# Substitutions in a nanobody against a transglycosylase SLT domain

The site on this target, a transglycosylase SLT domain-containing protein from Gammaproteobacteria, mixes nonpolar and polar side chains across helices and loops. A nanobody has to shield the former from water without stranding the latter away from hydrogen-bond partners. All structures and binding outcomes here are computational predictions, with no assay behind them.

Target sequence: VDAVLPQLKPLFEKYAEEIDWRLLAAIAYQESHWDAQATSPTGVRGMMMLTKNTAQSLGITDRTDAEQSISGGVRYLQDMMSKVSRRPS

Starting nanobody: QVQLVESGGGLVQPGGSLRLSCAASGFTFSDYYMYWVRQAPGKGPEWLSHMSSDGSTTKYTDSVKGRFTISRDNAKNTLYLQMNSLKPDDTAVYYCVAAKNGGLEFMYWGQGTQVTVSS

Predicted complex (target, then binder):
Amino acid sequence: VDAVLPQLKPLFEKYAEEIDWRLLAAIAYQESHWDAQATSPTGVRGMMMLTKNTAQSLGITDRTDAEQSISGGVRYLQDMMSKVSRRPS
Amino acid sequence: QVQLVESGGGLVQPGGSLRLSCAASGFTFSDYYMYWVRQAPGKGPEWLSHMSSDGSTTKYTDSVKGRFTISRDNAKNTLYLQMNSLKPDDTAVYYCVAAKNGGLEFMYWGQGTQVTVSS
Repeated sequence: VDAVLPQLKPLFEKYAEEIDWRLLAAIAYQESHWDAQATSPTGVRGMMMLTKNTAQSLGITDRTDAEQSISGGVRYLQDMMSKVSRRPS
Repeated sequence: QVQLVESGGGLVQPGGSLRLSCAASGFTFSDYYMYWVRQAPGKGPEWLSHMSSDGSTTKYTDSVKGRFTISRDNAKNTLYLQMNSLKPDDTAVYYCVAAKNGGLEFMYWGQGTQVTVSS
């Protein structure tokens, strides 16, 4: 964990809900290095590197707002995790 | 077609060891960060470990540090989790997850393998 994480931990914990906040933080680091202003050559932006279309579908108006990006990323992950949280067989 | 297939789970006594494998296909494995996540009955998903695409950076949650070891073999498109000193609290379905920098839409999940630690 680098020096920026202590400032961000409360934000990740606030929006993580049932997702382990450390998973959320790890994904955000891999995506943006915890830079709320990150932009990729393909046009994904923000802490969780959401596409414009994904952000719109999640009701997010500013992908570079760390709270909005984290909140939207959590909702996306919750949908994915609900599909894997069912016990197979 | 993208697949992540976990294997190596099973029933083991406390203190025992298991090695999980995650076979990847349908994407460029060597470009992806890999994660191990588990979900115990009635609980939310818990991050355990992840590893950078070239294997140079690894991270572990405190509860498994020193007991679990993540590794990858990019030539075989396979991720591993060596689990030692297993405890009943480690009982869960274990998932591998692949993510590439470029958005959450490039994130893939396996179907999981059951690990049960019981005397």

Residues are numbered sequentially along each chain, not by an antibody scheme. Each design is compared with the reference, the best design so far. The first reference is the starting nanobody, which has no reliably modelled position on the target.

## G103I

In the G103I variant, predicted recognition of the target is poorer. The binder finds no clear placement with either glycine or isoleucine at this CDR3 position, so contacts cannot explain the drop.

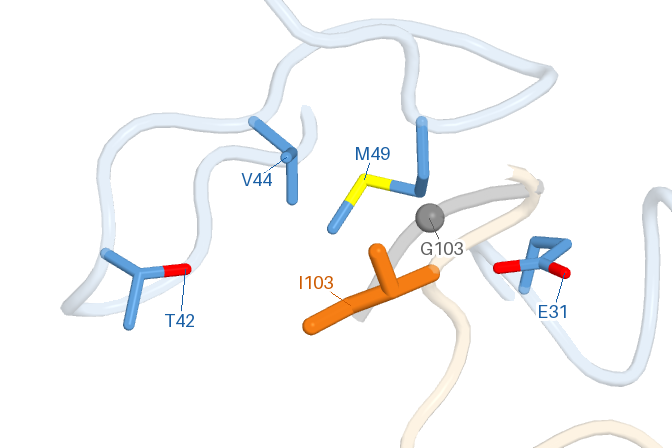
G103I near target Glu31, Thr42, Val44 and Met49, with the old side chain gray, the new one orange and target residues blue. Dashes in these pictures mark polar contacts in a single prediction; the description keeps to bonds found in a majority of the models.

## N101P

In this binder, N101P leaves predicted binding about the same. The model now places CDR3 Pro101 at the target, but it only grazes target Gln30 and Glu31. Asn101 stays.

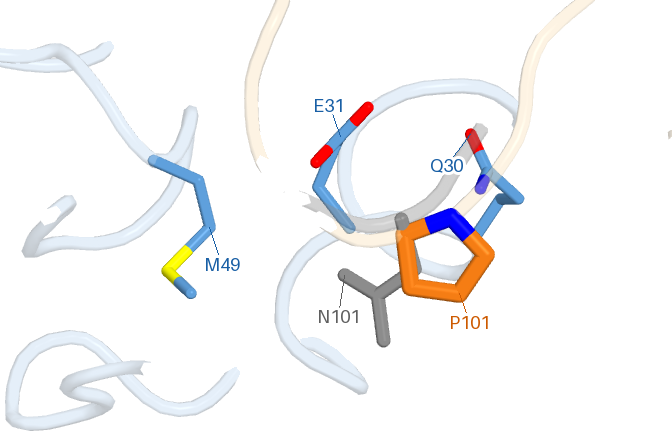
N101P beside target Gln30, Glu31 and Met49.

## Y35F

With Y35F, the binder's predicted affinity rises. Where the reference has no settled placement, CDR1 Phe35 rests on the target's helical Ala26 and Ile27. Only a hydroxyl is removed, which suggests that this nonpolar patch suits a ring with no polar group to bury. Y35F enters the reference.

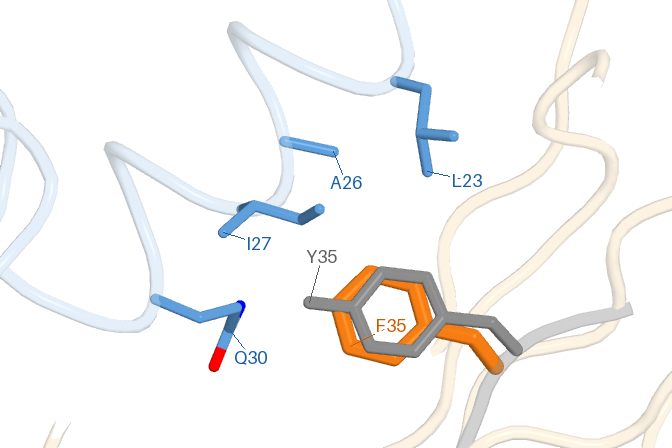
Y35F with target Leu23, Ala26, Ile27 and Gln30.

## M107L

If you make M107L, modelled binding stays put. CDR3 Met107 lies against target Ile27, and leucine keeps that contact while also reaching Leu77. Either hydrophobic chain seems to serve, and the reference keeps methionine.

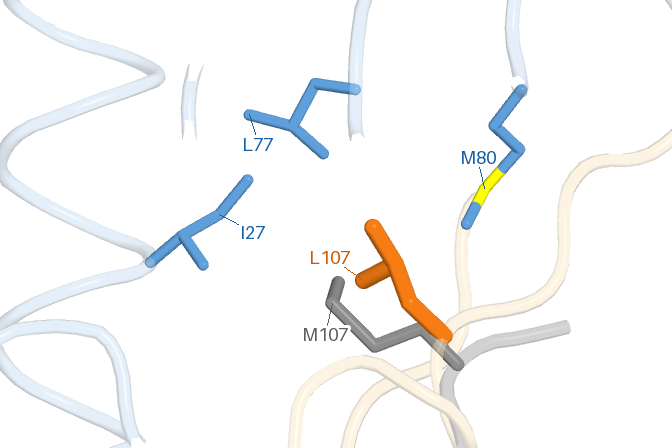
M107L among target Ile27, Leu77 and Met80.

## G103N

For G103N, computed binding holds steady. Asn103 retains glycine's backbone hydrogen bond to target Glu31 and adds packing on Val44. The backbone of binder Gly102 also bonds to Glu31.

Elsewhere, binder Lys65 gains a salt bridge to target Asp2, but binder Asp62 approaches that same negative charge. Binder Glu46 moves away from the like-charged target Asp20, while packing is lost between binder Pro45 and target Ile19, and between binder Leu104 and target Gly73. These changes may cancel, and Gly103 stays.

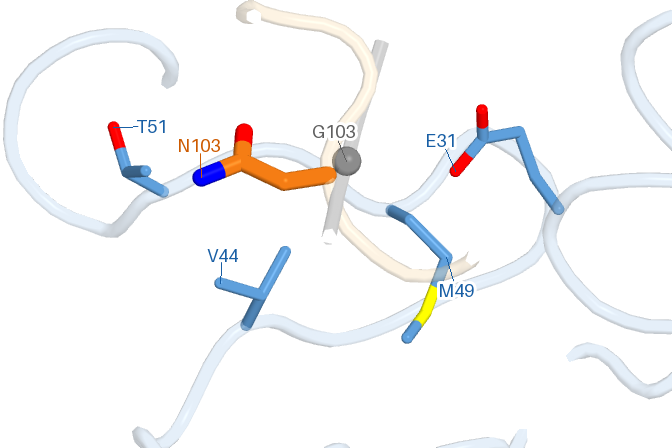
G103N with target Glu31, Val44, Met49 and Thr51.

## Y33D

Predicted binding strength for Y33D seems level with the reference. Both tyrosine and aspartate at this CDR1 position touch target Gln30, so the ring appears dispensable in this background. Tyr33 is retained.

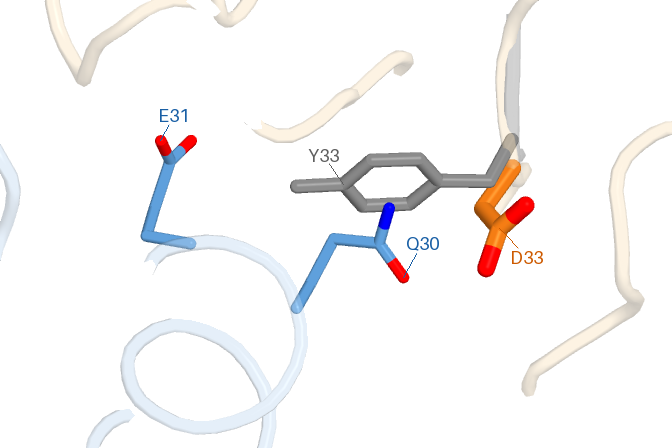
Y33D beside target Gln30 and Glu31.

## E105R

The E105R variant is predicted to recognize the target less well. CDR3 Glu105 hydrogen-bonds to target Thr51 and Thr54 and lies against Thr51 and Tyr76. With arginine, the binder's placement becomes uncertain. A carboxylate accepts hydrogen bonds from threonine hydroxyls, a role the longer, positive donor group of arginine probably cannot fill.

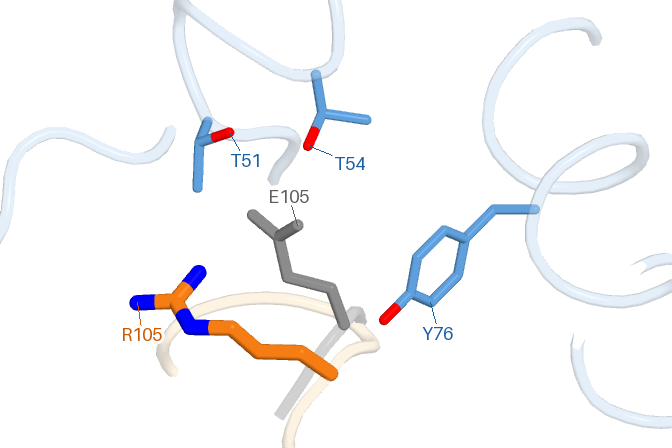
E105R with target Thr51, Thr54 and Tyr76.

## F35V

F35V reduces predicted binding. The Phe35 ring covers target Ala26 and Ile27, whereas valine yields no dependable complex. Together with the tyrosine result, this suggests that the position needs both reach and a nonpolar tip.

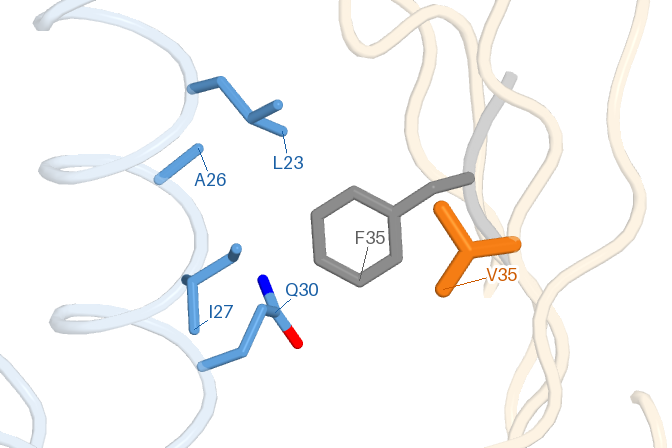
F35V facing target Leu23, Ala26, Ile27 and Gln30.

## A99L

When the binder carries A99L, its computed affinity rises. CDR3 Ala99 makes no lasting contact, but leucine reaches target Ile27, Gln30 and Glu31. Binder Met107 also gains packing on target Leu77 and Met80, although binder Leu104 leaves target Gly73. Leucine plausibly fills a gap over Ile27 and the carbon stems of its polar neighbors. A99L joins Y35F in the reference.

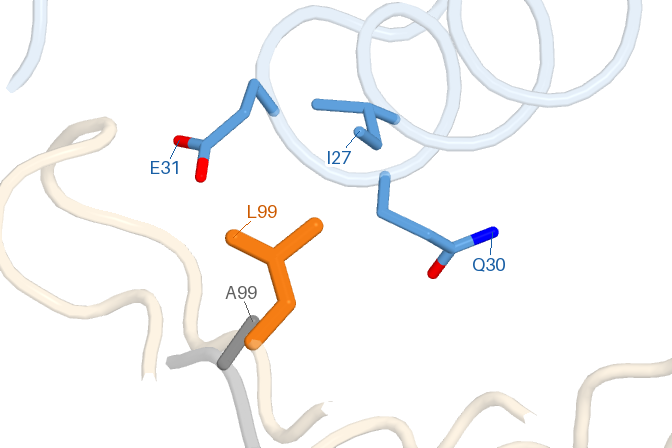
A99L against target Ile27, Gln30 and Glu31.

## M107Q

Make M107Q, and predicted binding goes down sharply. Met107 now sits among target Tyr76, Leu77 and Met80, and with glutamine the model cannot place the binder reliably. Glutamine is close to methionine in length, and leucine was tolerated earlier, so the likely cost is a polar amide on a hydrophobic surface.

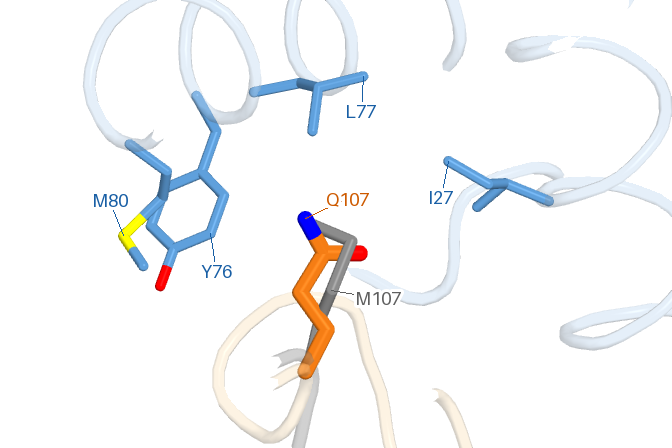
M107Q among target Ile27, Tyr76, Leu77 and Met80.

## L104R

With L104R, modelled binding deteriorates greatly. CDR3 Leu104 nestles against target Met48, Leu50 and Tyr76, while the arginine variant has no well-defined complex. This nonpolar pocket probably offers neither room for a long side chain nor compensation for a buried charge.

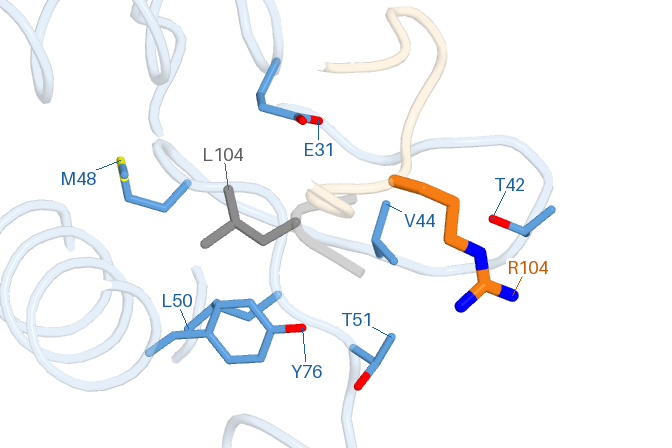
L104R, laid onto the earlier design's pose, with target Met48, Leu50 and Tyr76.

## G103N in the Leu99 background

Predicted binding for G103N is this time stronger than for the reference. As before, Asn103 keeps the backbone hydrogen bond to target Glu31 and adds packing on Val44, and binder Gly102 gains its own backbone bond to Glu31. The earlier packing losses and charge rearrangements do not recur. Leu99, the only sequence difference between the two tests, may steady the binder enough for the local gains to count. G103N is carried forward.

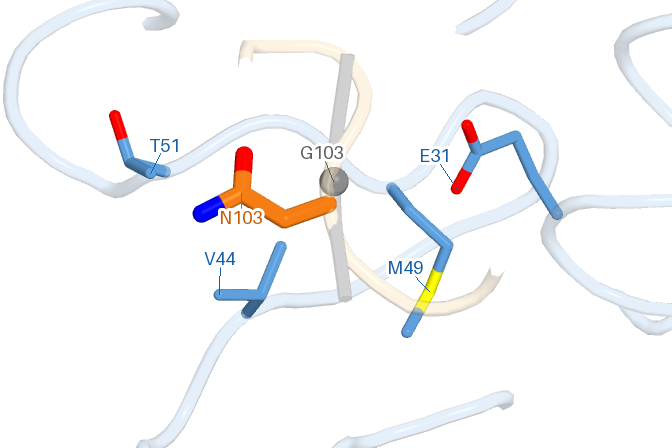
G103N beside target Glu31, Val44, Met49 and Thr51.

## G102N

In the G102N variant, computed recognition is poorer. CDR3 Asn102 keeps glycine's backbone bond to target Glu31, adds a bond to the Glu31 backbone, and touches target Ser40 and Met49. The backbone of binder Leu104 also bonds to Glu31, but binder Tyr33 loses a hydrogen bond to target Gln30. These mostly added contacts do not explain the decline. The loop may need glycine's backbone freedom.

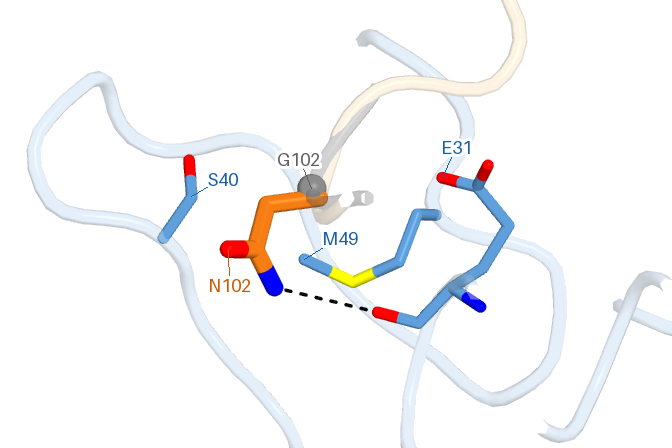
G102N with target Glu31, Ser40 and Met49.

## L104D

L104D greatly reduces predicted binding. Besides resting on target Met48, Leu50 and Tyr76, Leu104 forms a backbone-to-backbone hydrogen bond with target Met49. Aspartate leaves the complex unresolved. Both charge signs now fare badly here, consistent with the cost of stripping water from an ion in a nonpolar pocket.

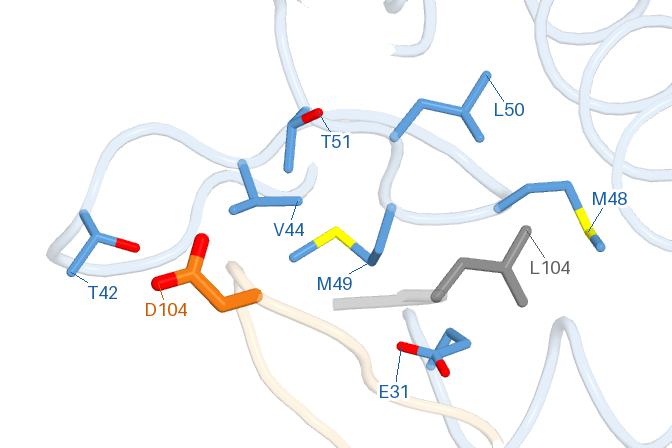
L104D, laid onto the earlier design's pose, with target Met48, Met49 and Leu50.

## L104F

With L104F, expected affinity falls steeply. Leucine's packing and its backbone bond to target Met49 again give way to an uncertain placement. Phenylalanine is hydrophobic, so polarity cannot be the whole story at this position. The pocket appears to select for shape too, and a broad, rigid ring may not fit.

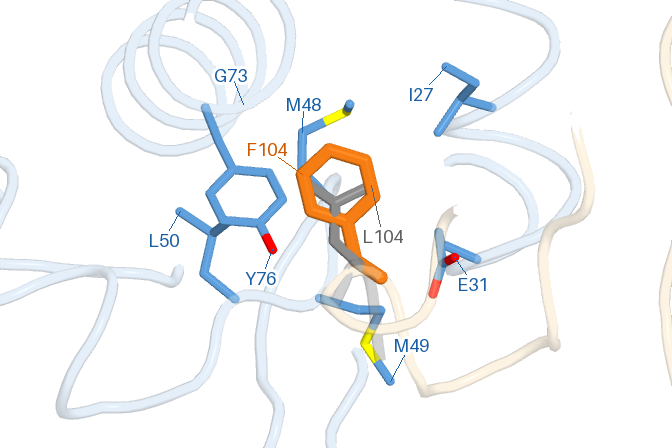
L104F with target Met48, Met49, Leu50 and Tyr76.

## L99G

If you make L99G, predicted binding drops a long way. Glycine gives up leucine's packing on target Ile27, Gln30 and Glu31, and the interface shifts. Binder Tyr33 switches its hydrogen bond from target Gln30 to Glu31, and binder Met107 trades target Tyr76 for Ile27. Binder His50 meets target Gln30, while binder Pro45 leaves target Ile19. Both glycine and alanine fare worse than leucine, supporting the idea that this space needs filling.

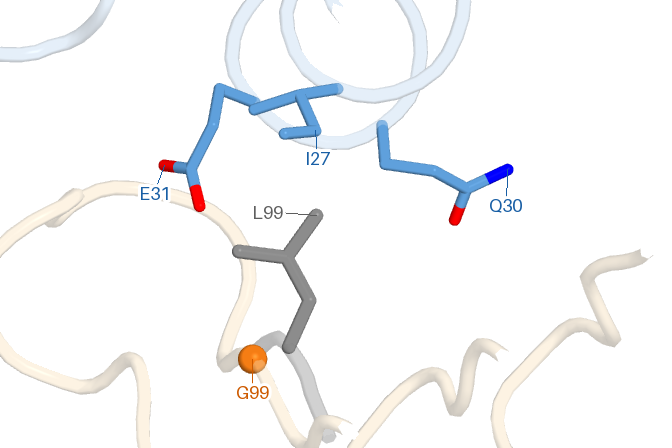
L99G facing target Ile27, Gln30 and Glu31.

## N101P in the Phe35, Leu99 and Asn103 background

For N101P in this background, computed binding improves. Asn101 only brushes target Gln30 and Glu31, whereas proline settles against Gln30. In the binder's framework, Tyr95 gains packing on target Met81, and Trp109 on target Leu23. Proline restricts the backbone and may hold CDR3 in a useful shape. It made little difference in the starting nanobody, so its benefit seems to depend on the accumulated substitutions. N101P is kept.

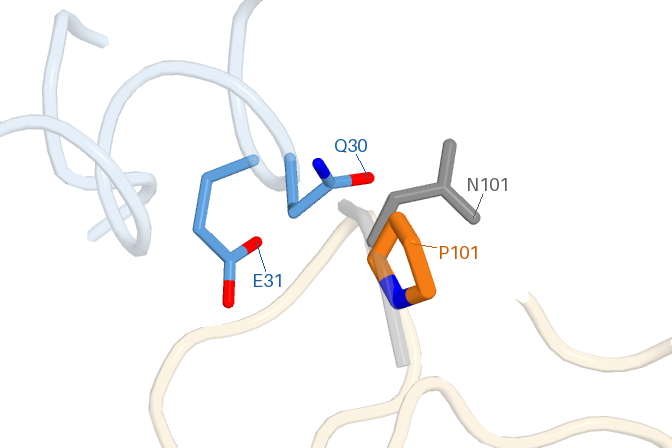
N101P beside target Gln30 and Glu31.

## The resulting design

The best design overall combines Y35F, A99L, N101P and G103N. It is predicted to bind far better than the starting nanobody, and its interface is modelled with confidence.

Final nanobody: QVQLVESGGGLVQPGGSLRLSCAASGFTFSDYYMFWVRQAPGKGPEWLSHMSSDGSTTKYTDSVKGRFTISRDNAKNTLYLQMNSLKPDDTAVYYCVALKPGNLEFMYWGQGTQVTVSS

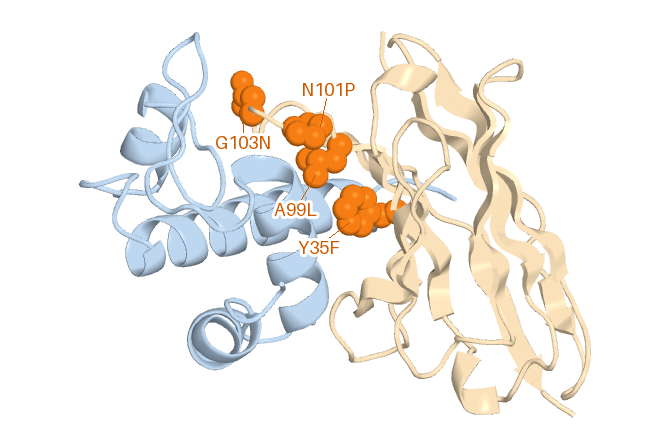
The whole final complex, with the target pale blue, the binder pale orange and side chains that differ from the start as orange spheres.

## What this target wants from a binder

The predictions favor well-fitted nonpolar side chains at the center of the interface: binder Phe35 on target Ala26, Leu99 on target Ile27 and Gln30, and Leu104 on target Leu50 and Tyr76. Binder Met107 covers target Tyr76, Leu77 and Met80, and leucine matched it in an earlier background. Framework residues Val37, Pro45, Trp47, Tyr95 and Trp109, none of them varied, extend the packing across target Ile19, Arg22, Leu23, Met80 and Met81.

Around this core, the models favor binder Glu105 hydrogen-bonding to target Thr51 and Thr54. They also favor a Pro101, Gly102, Asn103 segment in CDR3, in which the glycine and asparagine backbones bond to target Glu31, followed by the Leu104 backbone pairing with target Met49. Binder Tyr33 bonds to target Gln30, though aspartate was tolerated there earlier.

The predictions disfavor tyrosine or valine at binder position 35, very small residues at 99, asparagine at 102, charge or a phenyl ring at 104, arginine at 105 and glutamine at 107. Isoleucine at 103 also fares worse, though only the starting background tests it. Added contacts alone do not guarantee better predicted binding, and a neutral substitution can become favorable once the surrounding interface changes.